# Designing a nanobody against a DinB family protein

Target, a DinB family protein from Acidobacteriota: MIRPETVLESWKTVRQDTAQAVEDFPAAELDFKPVEGMMTFREIVRHILEAGHAIVGMLLDGVENMATPQFRESLQKYMVELPATPDAAALATALRGNMELRSSQLAQRPADFYEQVVTRFDGQQVTRLEMIQFVKEHELTHRAQLFVYLRLKGVVPCTTRRRMAKQQKA

Starting nanobody, numbered sequentially along the chain: QGQLVESGGGLVQPGGSLRLSCADAGDSLGAYYTAWYRQAPGKERELVARIYFSGVALYADFVKGRFTISRDNAKSTLYLQMNSLKPEDTAMYYCARSDLFDDDVEYWGQGTRVTVSA

Backbone model:
């Protein structure tokens, strides 16, 4: 039996390393992108934060159908308060604070909340728990991009550093 | 997905105004942001303005209050109101969008030419 608390703990772990990647990236280079057409580092981080905040907000408000013409207008109800050009500290603080807020809110919901089927913006029928897993998967995809951006700037990602430190223990 | 089509470019005198339009024929459900870029001959493309699904707009420093980005979601149309135009604004202007959950790749239109000359 899949338990929502295990999913939430997994997502918290993902977010901790997202926030650490923000703190590890050279603060003067947040507008870096490797090639034209890709998002900048700053934009990817903002995207991770805003997408997760909006989708979970809609789930908590009982939205069951995200495949409507009004979907974009609904997203505007769930804005994160950030400057137009947030610095690394603002981004990291918002990432951590938003995880604490959303995980606290989700932890109070009973099992049948997570079992409810909803319609995704692409028309697929999924449970709310599956939708939360999708939000985590989306963050992981973009966090992988952030780790590539880190390496392009000569910075080893925190997950790799943690593994190397364990391998060096006597 | 879909196709972005820009219009409204043309020849204008310094100090004049133009309104660029970008029609997005695709389904815009899930679009995260839409943007205007420009490219002068021999130069790299540069961001002019971006508007996110939240309504937050960002402008390049060279805009200095002269341009306004807006979006009409019902018509799936992005606008750039360009006032107090300068010869330095002469460029091809492109619209672009990025979808909320599909990837980090921008989709681009074909461009519309703006020429500012006496």
């Amino acid at each position: 039996m899949i338990r929502p608390e295990t999913v939430l703990e997994s997502w918290k772990t993902v977010r901790q390393d997202t926030a650490q990647a923000v703190e590890d990236f050279p603060a003067a280079e947040l507008d870096f992108k490797p090639v034209e057409g890709m998002m900048t580092f700053r934009e990817i981080v903002r995207h991770i934060l805003e997408a997760g905040h909006a989708i979970v907000g809609m789930l908590l408000d009982g939205v069951e159908n995200m495949a409507t013409p009004q979907f974009r207008e609904s997203l505007q109800k769930y804005m994160v308060e950030l400057p137009a050009t947030p610095d690394a500290a603002a981004l990291a603080t918002a990432l951590r604070g938003n995880m604490e807020l959303r995980s606290s809110q989700l932890a109070q919901r009973p099992a049948d909340f997570y079992e409810q089927v909803v319609t995704r913006f692409d028309g697929q029928q999924v449970t709310r728990l599956e939708m939360i897993q999708f939000v985590k998967e989306h963050e992981l995809t973009h966090r992988a991009q952030l780790f590539v951006y880190l390496r392009l700037k000569g910075v080893v990602p925190c997950t790799t550093r943690r593994r190397m430190a364990k391998q060096q223990k006597a | 997905q879909g196709q972005l089509v820009e219009s409204g470019g043309g020849l204008v005198q310094p100090g004049g105004s133009l309104r660029l339009s970008c029609a997005d024929a695709g389904d815009s459900l899930g679009a995260y942001y839409t943007a205007w870029y420009r490219q002068a001959p021999g130069k790299e493309r540069e961001l002019v303005a971006r508007i996110y699904f939240s309504g937050v707009a960002l402008y390049a420093d060279f805009v200095k209050g002269r341009f306004t980005i807006s979006r009409d979601n019902a018509k799936s149309t992005l606008y750039l109101q360009m006032n107090s135009l300068k010869p330095e604004d002469t460029a091809m202007y492109y619209c672009a969008r990025s979808d909320l959950f599909d990837d980090d790749v921008e989709y681009w239109g074909q461009g519309t030419r703006v020429t500012v000359s006496a």

Nothing here has been measured: all structures and effects on binding are computed predictions.

## Round 1

Problem: Do p.Phe53Ile, p.Asp103Pro and p.Asp104Glu improve the binder's affinity for the target?

Solution: Yes, predicted affinity improves greatly. In CDR2, Ile53 gives up target Glu50 but keeps Leu75 and adds packing against Gln76 and Met79. In CDR3, where the aspartates were scarcely engaged, Pro103 rests on target Met39 and His47, while Glu104 hydrogen-bonds to the Met39 backbone. Nonpolar packing and glutamate's longer reach may both help. This variant becomes the incumbent, the design that new mutations build on.

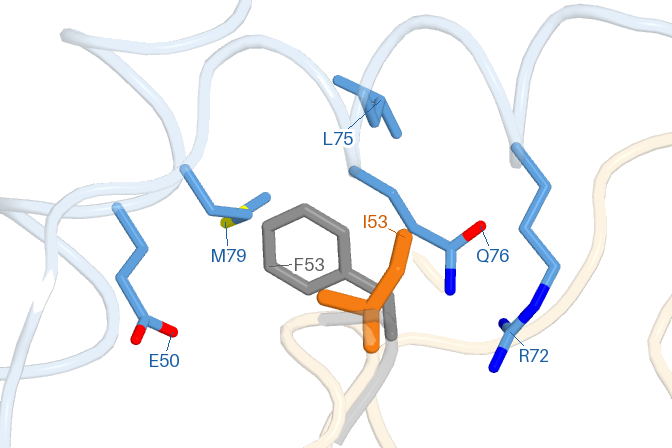
The p.Phe53Ile site with target Glu50, Leu75, Gln76 and Met79, showing the old side chain in gray, the new in orange and the target in blue. These views use one predicted model apiece and draw its polar contacts as dashes; the discussion ignores those that don't recur across predictions.

## Round 2

Problem: Are p.Tyr32Phe and p.Glu104Pro harmful or helpful?

Solution: Very harmful, the prediction suggests. Without its hydroxyl, CDR1 residue 32 loses its hydrogen bond to target Glu50. Pro104 likewise loses the bond to the target's Met39 backbone. Removing these polar anchors probably explains the drop, and the incumbent stays.

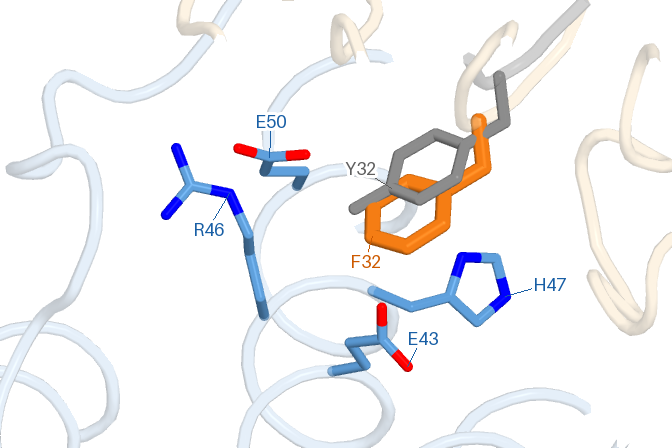
The p.Tyr32Phe site with target Arg46, His47 and Glu50.

## Round 3

Problem: How do p.Arg50Thr, p.Phe101Tyr, p.Pro103Lys and p.Glu104Gln alter recognition of the target?

Solution: Predicted recognition worsens. Short, neutral Thr50 cannot keep CDR2's salt bridge to target Glu43, and Gln104 only grazes target Met39. Tyr101 trades target Phe71 for Phe134, while Lys103 keeps proline's partners. The lost polar links are plausible causes, and the set is dropped.

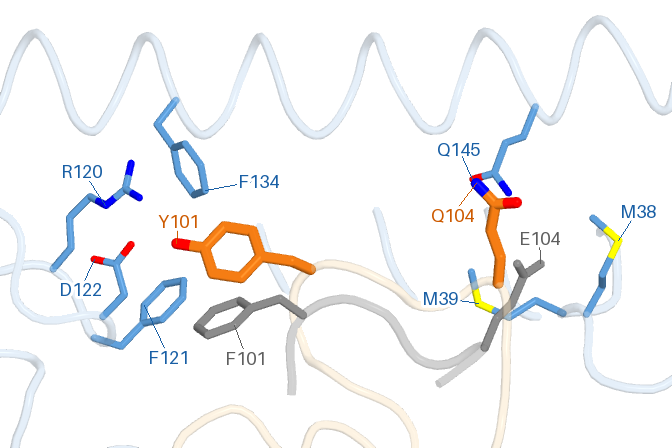
The p.Phe101Tyr and p.Glu104Gln sites with target Met39, Phe121 and Phe134.

## Round 4

Problem: Would p.Leu29Thr, p.Arg50Asn and p.Tyr52Arg leave the nanobody binding any differently from the incumbent?

Solution: Yes, more weakly in the model. The salt bridge to target Glu43 passes from binder position 50 to Arg52, but that puts a positive charge near target Arg46, where tyrosine had packed. Repulsion may outweigh Thr29's new contact with target Phe121. The incumbent holds.

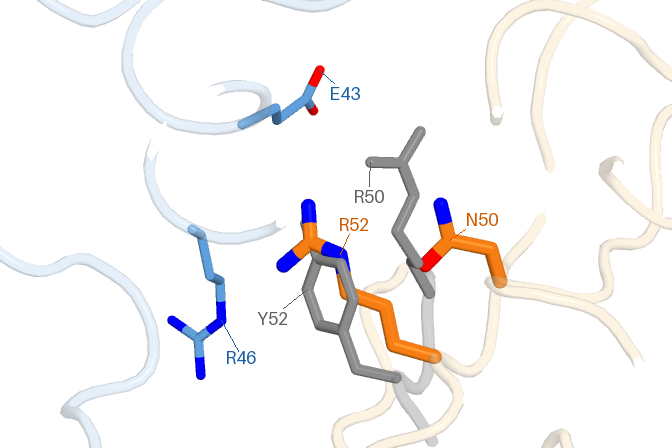
The p.Tyr52Arg and p.Arg50Asn sites with target Glu43 and Arg46.

## Round 5

Problem: Can you tell whether p.Leu29Glu, p.Ser54Tyr and p.Val56Met improve affinity?

Solution: They do not; predicted affinity drops. Glu29 hardly reaches the target, and Met56 still meets target Ala84. Bulky Tyr54 spreads onto target Arg46 and Glu50, which lose their respective contacts with binder Tyr52 and Tyr32. The new ring may displace useful neighbours. Nothing carries forward.

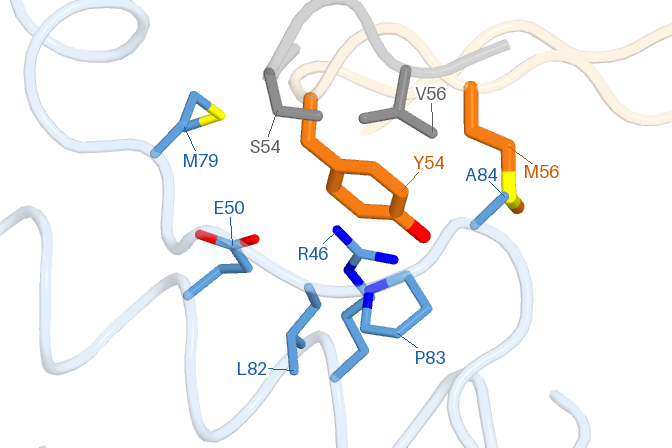
The p.Ser54Tyr and p.Val56Met sites with target Arg46, Glu50, Met79 and Ala84.

## Round 6

Problem: Do p.Tyr32Asp, p.Ile53Gln and p.Glu104Lys help or harm?

Solution: They harm predicted binding severely. The model cannot place this variant reliably, so contacts offer no explanation. Judging from the incumbent, which stays, Asp32 might repel target Glu50, and polar Gln53 might suit target Leu75 and Met79 poorly.

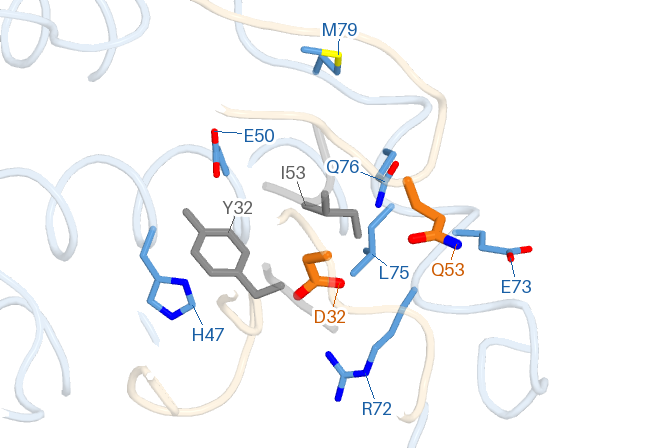
The p.Tyr32Asp and p.Ile53Gln sites with target Glu50, Leu75 and Met79.

## Round 7

Problem: What do p.Ile53Leu, p.Leu58Glu and p.Phe101Leu do to recognition?

Solution: Modelled recognition worsens. Leu53 packs less widely than isoleucine, its neighbour Ser54 leaves target Met79, and Glu58 brings a negative charge near target Glu43. Leu101 loses target Phe71 but gains backbone hydrogen bonds with His138 and His142, apparently too little to compensate. The incumbent remains.

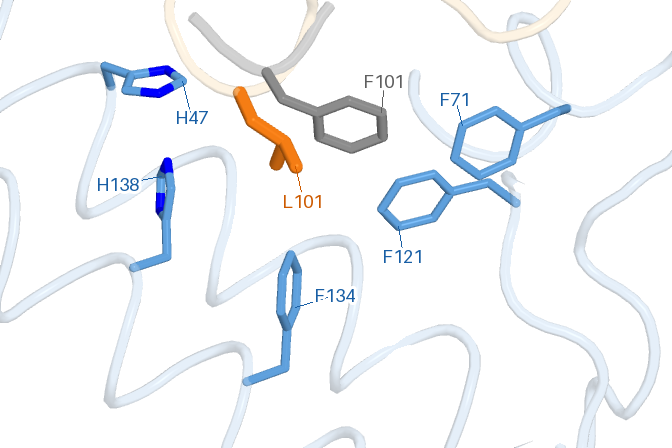
The p.Phe101Leu site with target Phe71, Phe121, Phe134 and His138.

## Round 8

Problem: Would p.Ser28Leu, p.Ala31Trp, p.Pro103His and p.Glu104Met change how tightly the nanobody binds?

Solution: Yes, it is expected to bind far more weakly. Leu28 finds no partner, though Trp31 reaches target Arg72. His103 leaves target Met39 and His47 for His142, and Met104 packs without glutamate's hydrogen bond. Disturbing CDR3 is a likely cost, and the set is discarded.

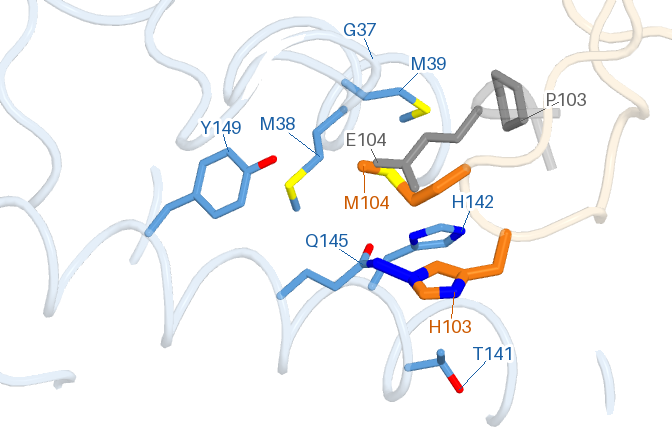
The p.Glu104Met and p.Pro103His sites with target Met38, Met39, His142 and Gln145.

## Round 9

Problem: Do p.Gly30Ala, p.Ala31Gly, p.Val56Ala and p.Leu58Glu improve affinity?

Solution: Yes, predicted affinity improves. The mutated residues' own contacts explain little: Ala56 keeps target Ala84, and the others only brush the surface. Nearby, however, binder Tyr33 takes over the hydrogen bond to target Glu50, while Tyr32 now leans on target Arg72. Moving the flexible glycine may let CDR1 settle differently. All four mutations enter the incumbent.

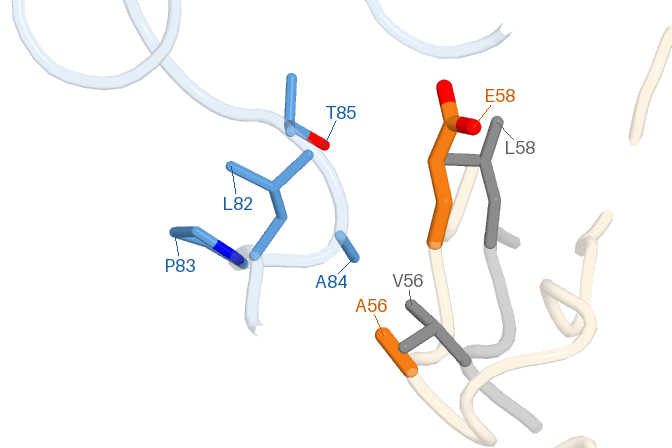
The p.Val56Ala and p.Leu58Glu sites with target Ala84 and Thr85.

## Round 10

Problem: Are p.Tyr32Trp, p.Tyr33His, p.Ile53His and p.Phe101Leu harmful or helpful?

Solution: Very harmful, according to the model. Trp32 and Leu101 keep their predecessors' partners, and His33 still hydrogen-bonds to target Glu50, though without the packing. His53 leaves target Leu75, Gln76 and Met79 for Glu50, and binder Ser54 loses its backbone bond with Gln76. Vacating that largely nonpolar patch may matter most. The incumbent stands.

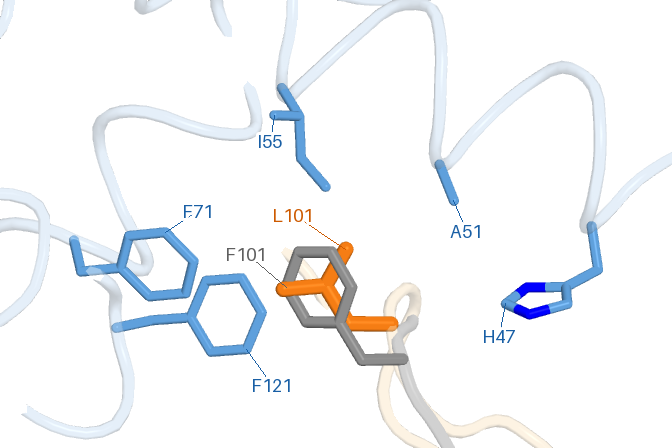
The p.Phe101Leu site with target Ala51, Ile55, Phe71 and Phe121.

## Round 11

Problem: How do p.Ala56Ser and p.Asp99Glu alter recognition?

Solution: Predicted recognition is essentially unchanged. Ser56, still small, stays against target Ala84. In CDR3, Glu99 loses aspartate's salt bridge to target Arg72, but binder Asp27 forms one instead, so gains and losses may cancel. The variant is not adopted.

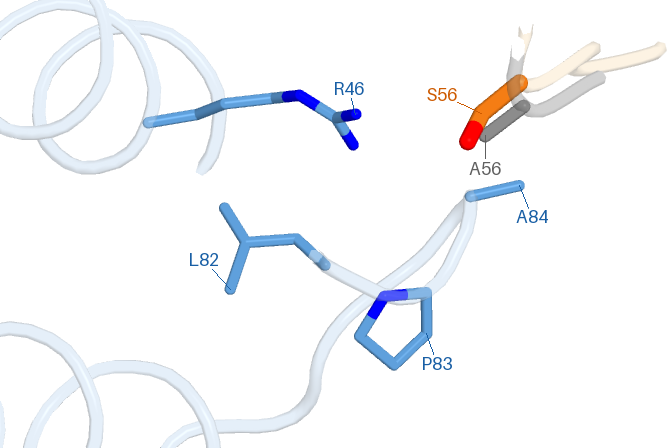
The p.Ala56Ser site with target Arg46, Pro83 and Ala84.

## Round 12

Problem: Would p.Ala57Ile and p.Asp99Glu leave the nanobody binding any differently?

Solution: Yes, more strongly in the model. Target Arg72 again switches its salt bridge from binder position 99 to Asp27, and also gains a backbone hydrogen bond with binder Ser28. Comparison with round 11 points to Ile57, or to retaining Ala56, yet Ile57 only skims target Ala84, as alanine did, so its role is unexplained. Both mutations join the incumbent.

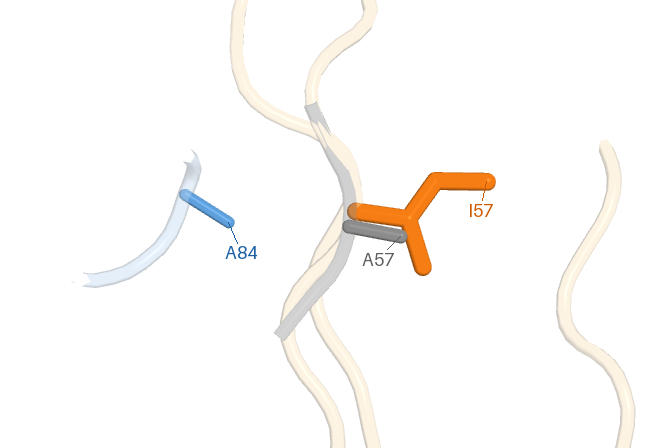
The p.Ala57Ile site with target Ala84.

## Round 13

Problem: Can you tell whether p.Arg50Gly, p.Ile53Val, p.Ile57Tyr and p.Pro103Leu improve affinity?

Solution: They do not; predicted affinity drops sharply. No dependable bound structure emerges, so the cause is uncertain. Gly50 cannot form the salt bridge to target Glu43, and replacing proline may loosen CDR3. The incumbent is retained.

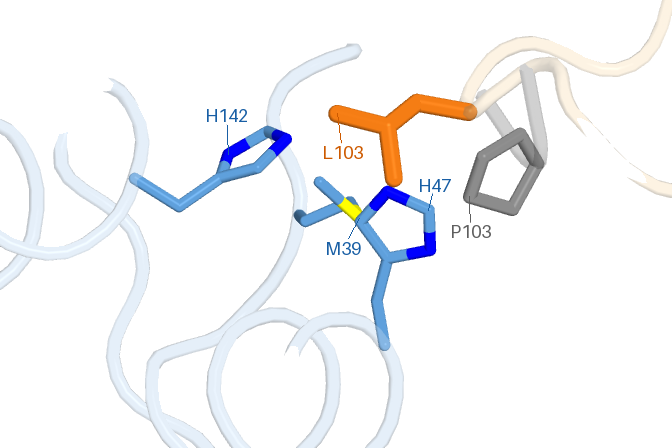
The p.Pro103Leu site with target Met39, His47 and His142, the variant overlaid on the earlier design's pose.

## Round 14

Problem: Do p.Ile53Leu, p.Ala56Val, p.Ser98Gln and p.Pro103Ile help or harm?

Solution: They harm computed binding greatly. Leu53 loses target Leu75, and binder Ser28 loses target Arg72 and Glu73. Val56 keeps target Ala84, and Gln98 makes only glancing contact. Ile103 touches more of the target than proline did, hinting that loop shape could matter more than added contact. None is kept.

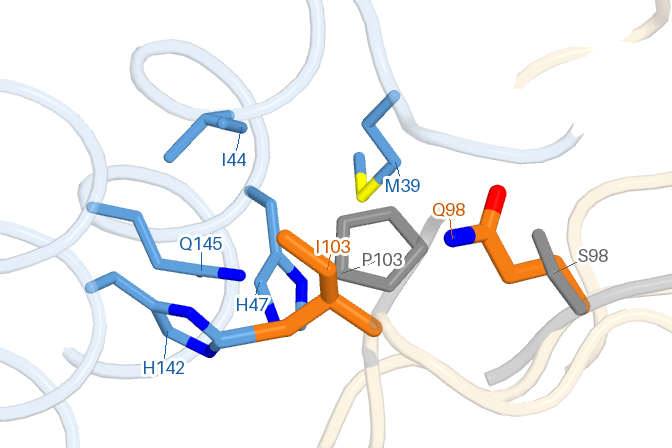
The p.Pro103Ile and p.Ser98Gln sites with target Met39, His47 and His142, the old binder overlaid on the new pose.

## Round 15

Problem: What do p.Ser28Gly, p.Ala30Ile, p.Gly31Pro and p.Leu100Tyr do to recognition?

Solution: Predicted recognition becomes far worse. The binder shifts, with Gly28 and Pro31 making no lasting contact. Ile30 lies against target Phe71, Arg72 and Leu75, but Arg72 loses its polar links to binder positions 27, 28, 30 and 32. Tyr100 forfeits leucine's contacts with target His47, Glu50 and Met79. A reshaped CDR1 and a bulkier CDR3 may both contribute. The incumbent stays.

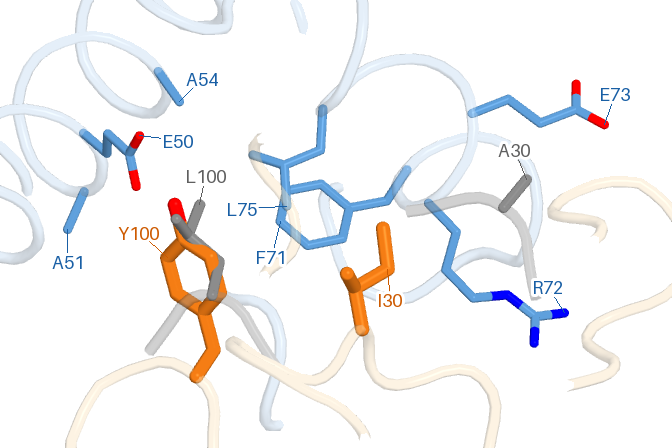
The p.Leu100Tyr and p.Ala30Ile sites with target Ala51, Phe71, Arg72 and Leu75.

## Round 16

Problem: Would p.Leu29Ile and p.Phe101Leu change how tightly the nanobody binds?

Solution: No, predicted binding is about the same. Binder position 29 has no stable contact either way. Leu101 keeps target Phe121 and exchanges Ala51 and Ile55 for Phe134, suggesting that this hydrophobic patch does not require an aromatic partner. The incumbent is unchanged.

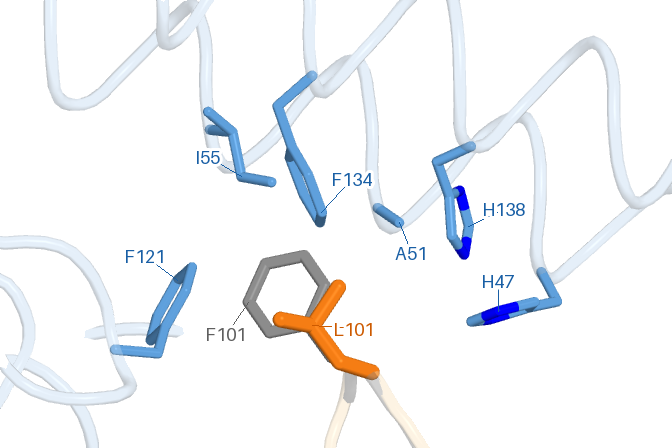
The p.Phe101Leu site with target Ala51, Ile55, Phe121 and Phe134.

## What this target wants

The best design comes from round 12 and is predicted to bind far better than the start. It carries p.Gly30Ala, p.Ala31Gly, p.Phe53Ile, p.Val56Ala, p.Ala57Ile, p.Leu58Glu, p.Asp99Glu, p.Asp103Pro and p.Asp104Glu.

Final sequence: QGQLVESGGGLVQPGGSLRLSCADAGDSLAGYYTAWYRQAPGKERELVARIYISGAIEYADFVKGRFTISRDNAKSTLYLQMNSLKPEDTAMYYCARSELFDPEVEYWGQGTRVTVSA

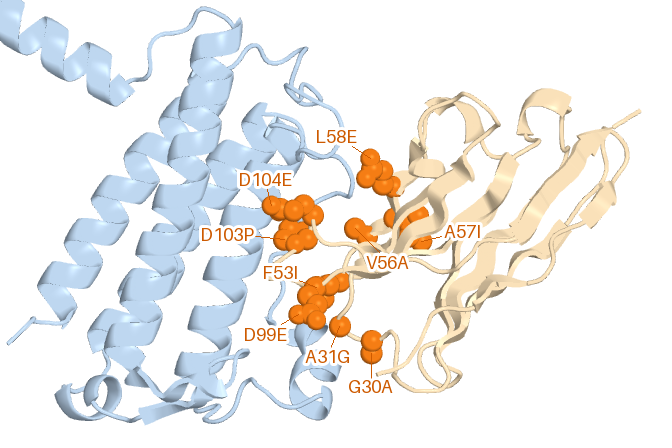
The whole final complex, with the target pale blue, the binder pale orange and side chains that differ from the start as orange spheres.

The predictions favor hydrophobic packing supported by polar anchors, although mutations always come in groups here, so individual preferences are inferences. Binder Ile53 covers target Leu75 and Met79, Leu100 shares that patch and reaches target Ala51, and Phe101 meets target Ala51, Ile55 and Phe121. Leucine appears tolerable at binder position 101. Further along CDR3, the favored pair is rigid Pro103 against target His47 and Glu104 against target Met39.

For polar anchors, the predictions favor a positive Arg50 opposite target Glu43 and a tyrosine hydroxyl for target Glu50, finally supplied by Tyr33. Target Arg72 is held by the binder's acidic Asp27, by Tyr32 and by backbone hydrogen bonds with CDR1. Small side chains suit binder positions 54 and 56, alongside Tyr52 resting on target Arg46.

The predictions argue against bulk at binder positions 54 and 100, and against positive charge beside target Arg46. Every variant replacing binder Tyr32, Arg50, Ile53, Pro103 or Glu104 fares worse, sometimes despite new contacts, so the favored designs leave these residues in place.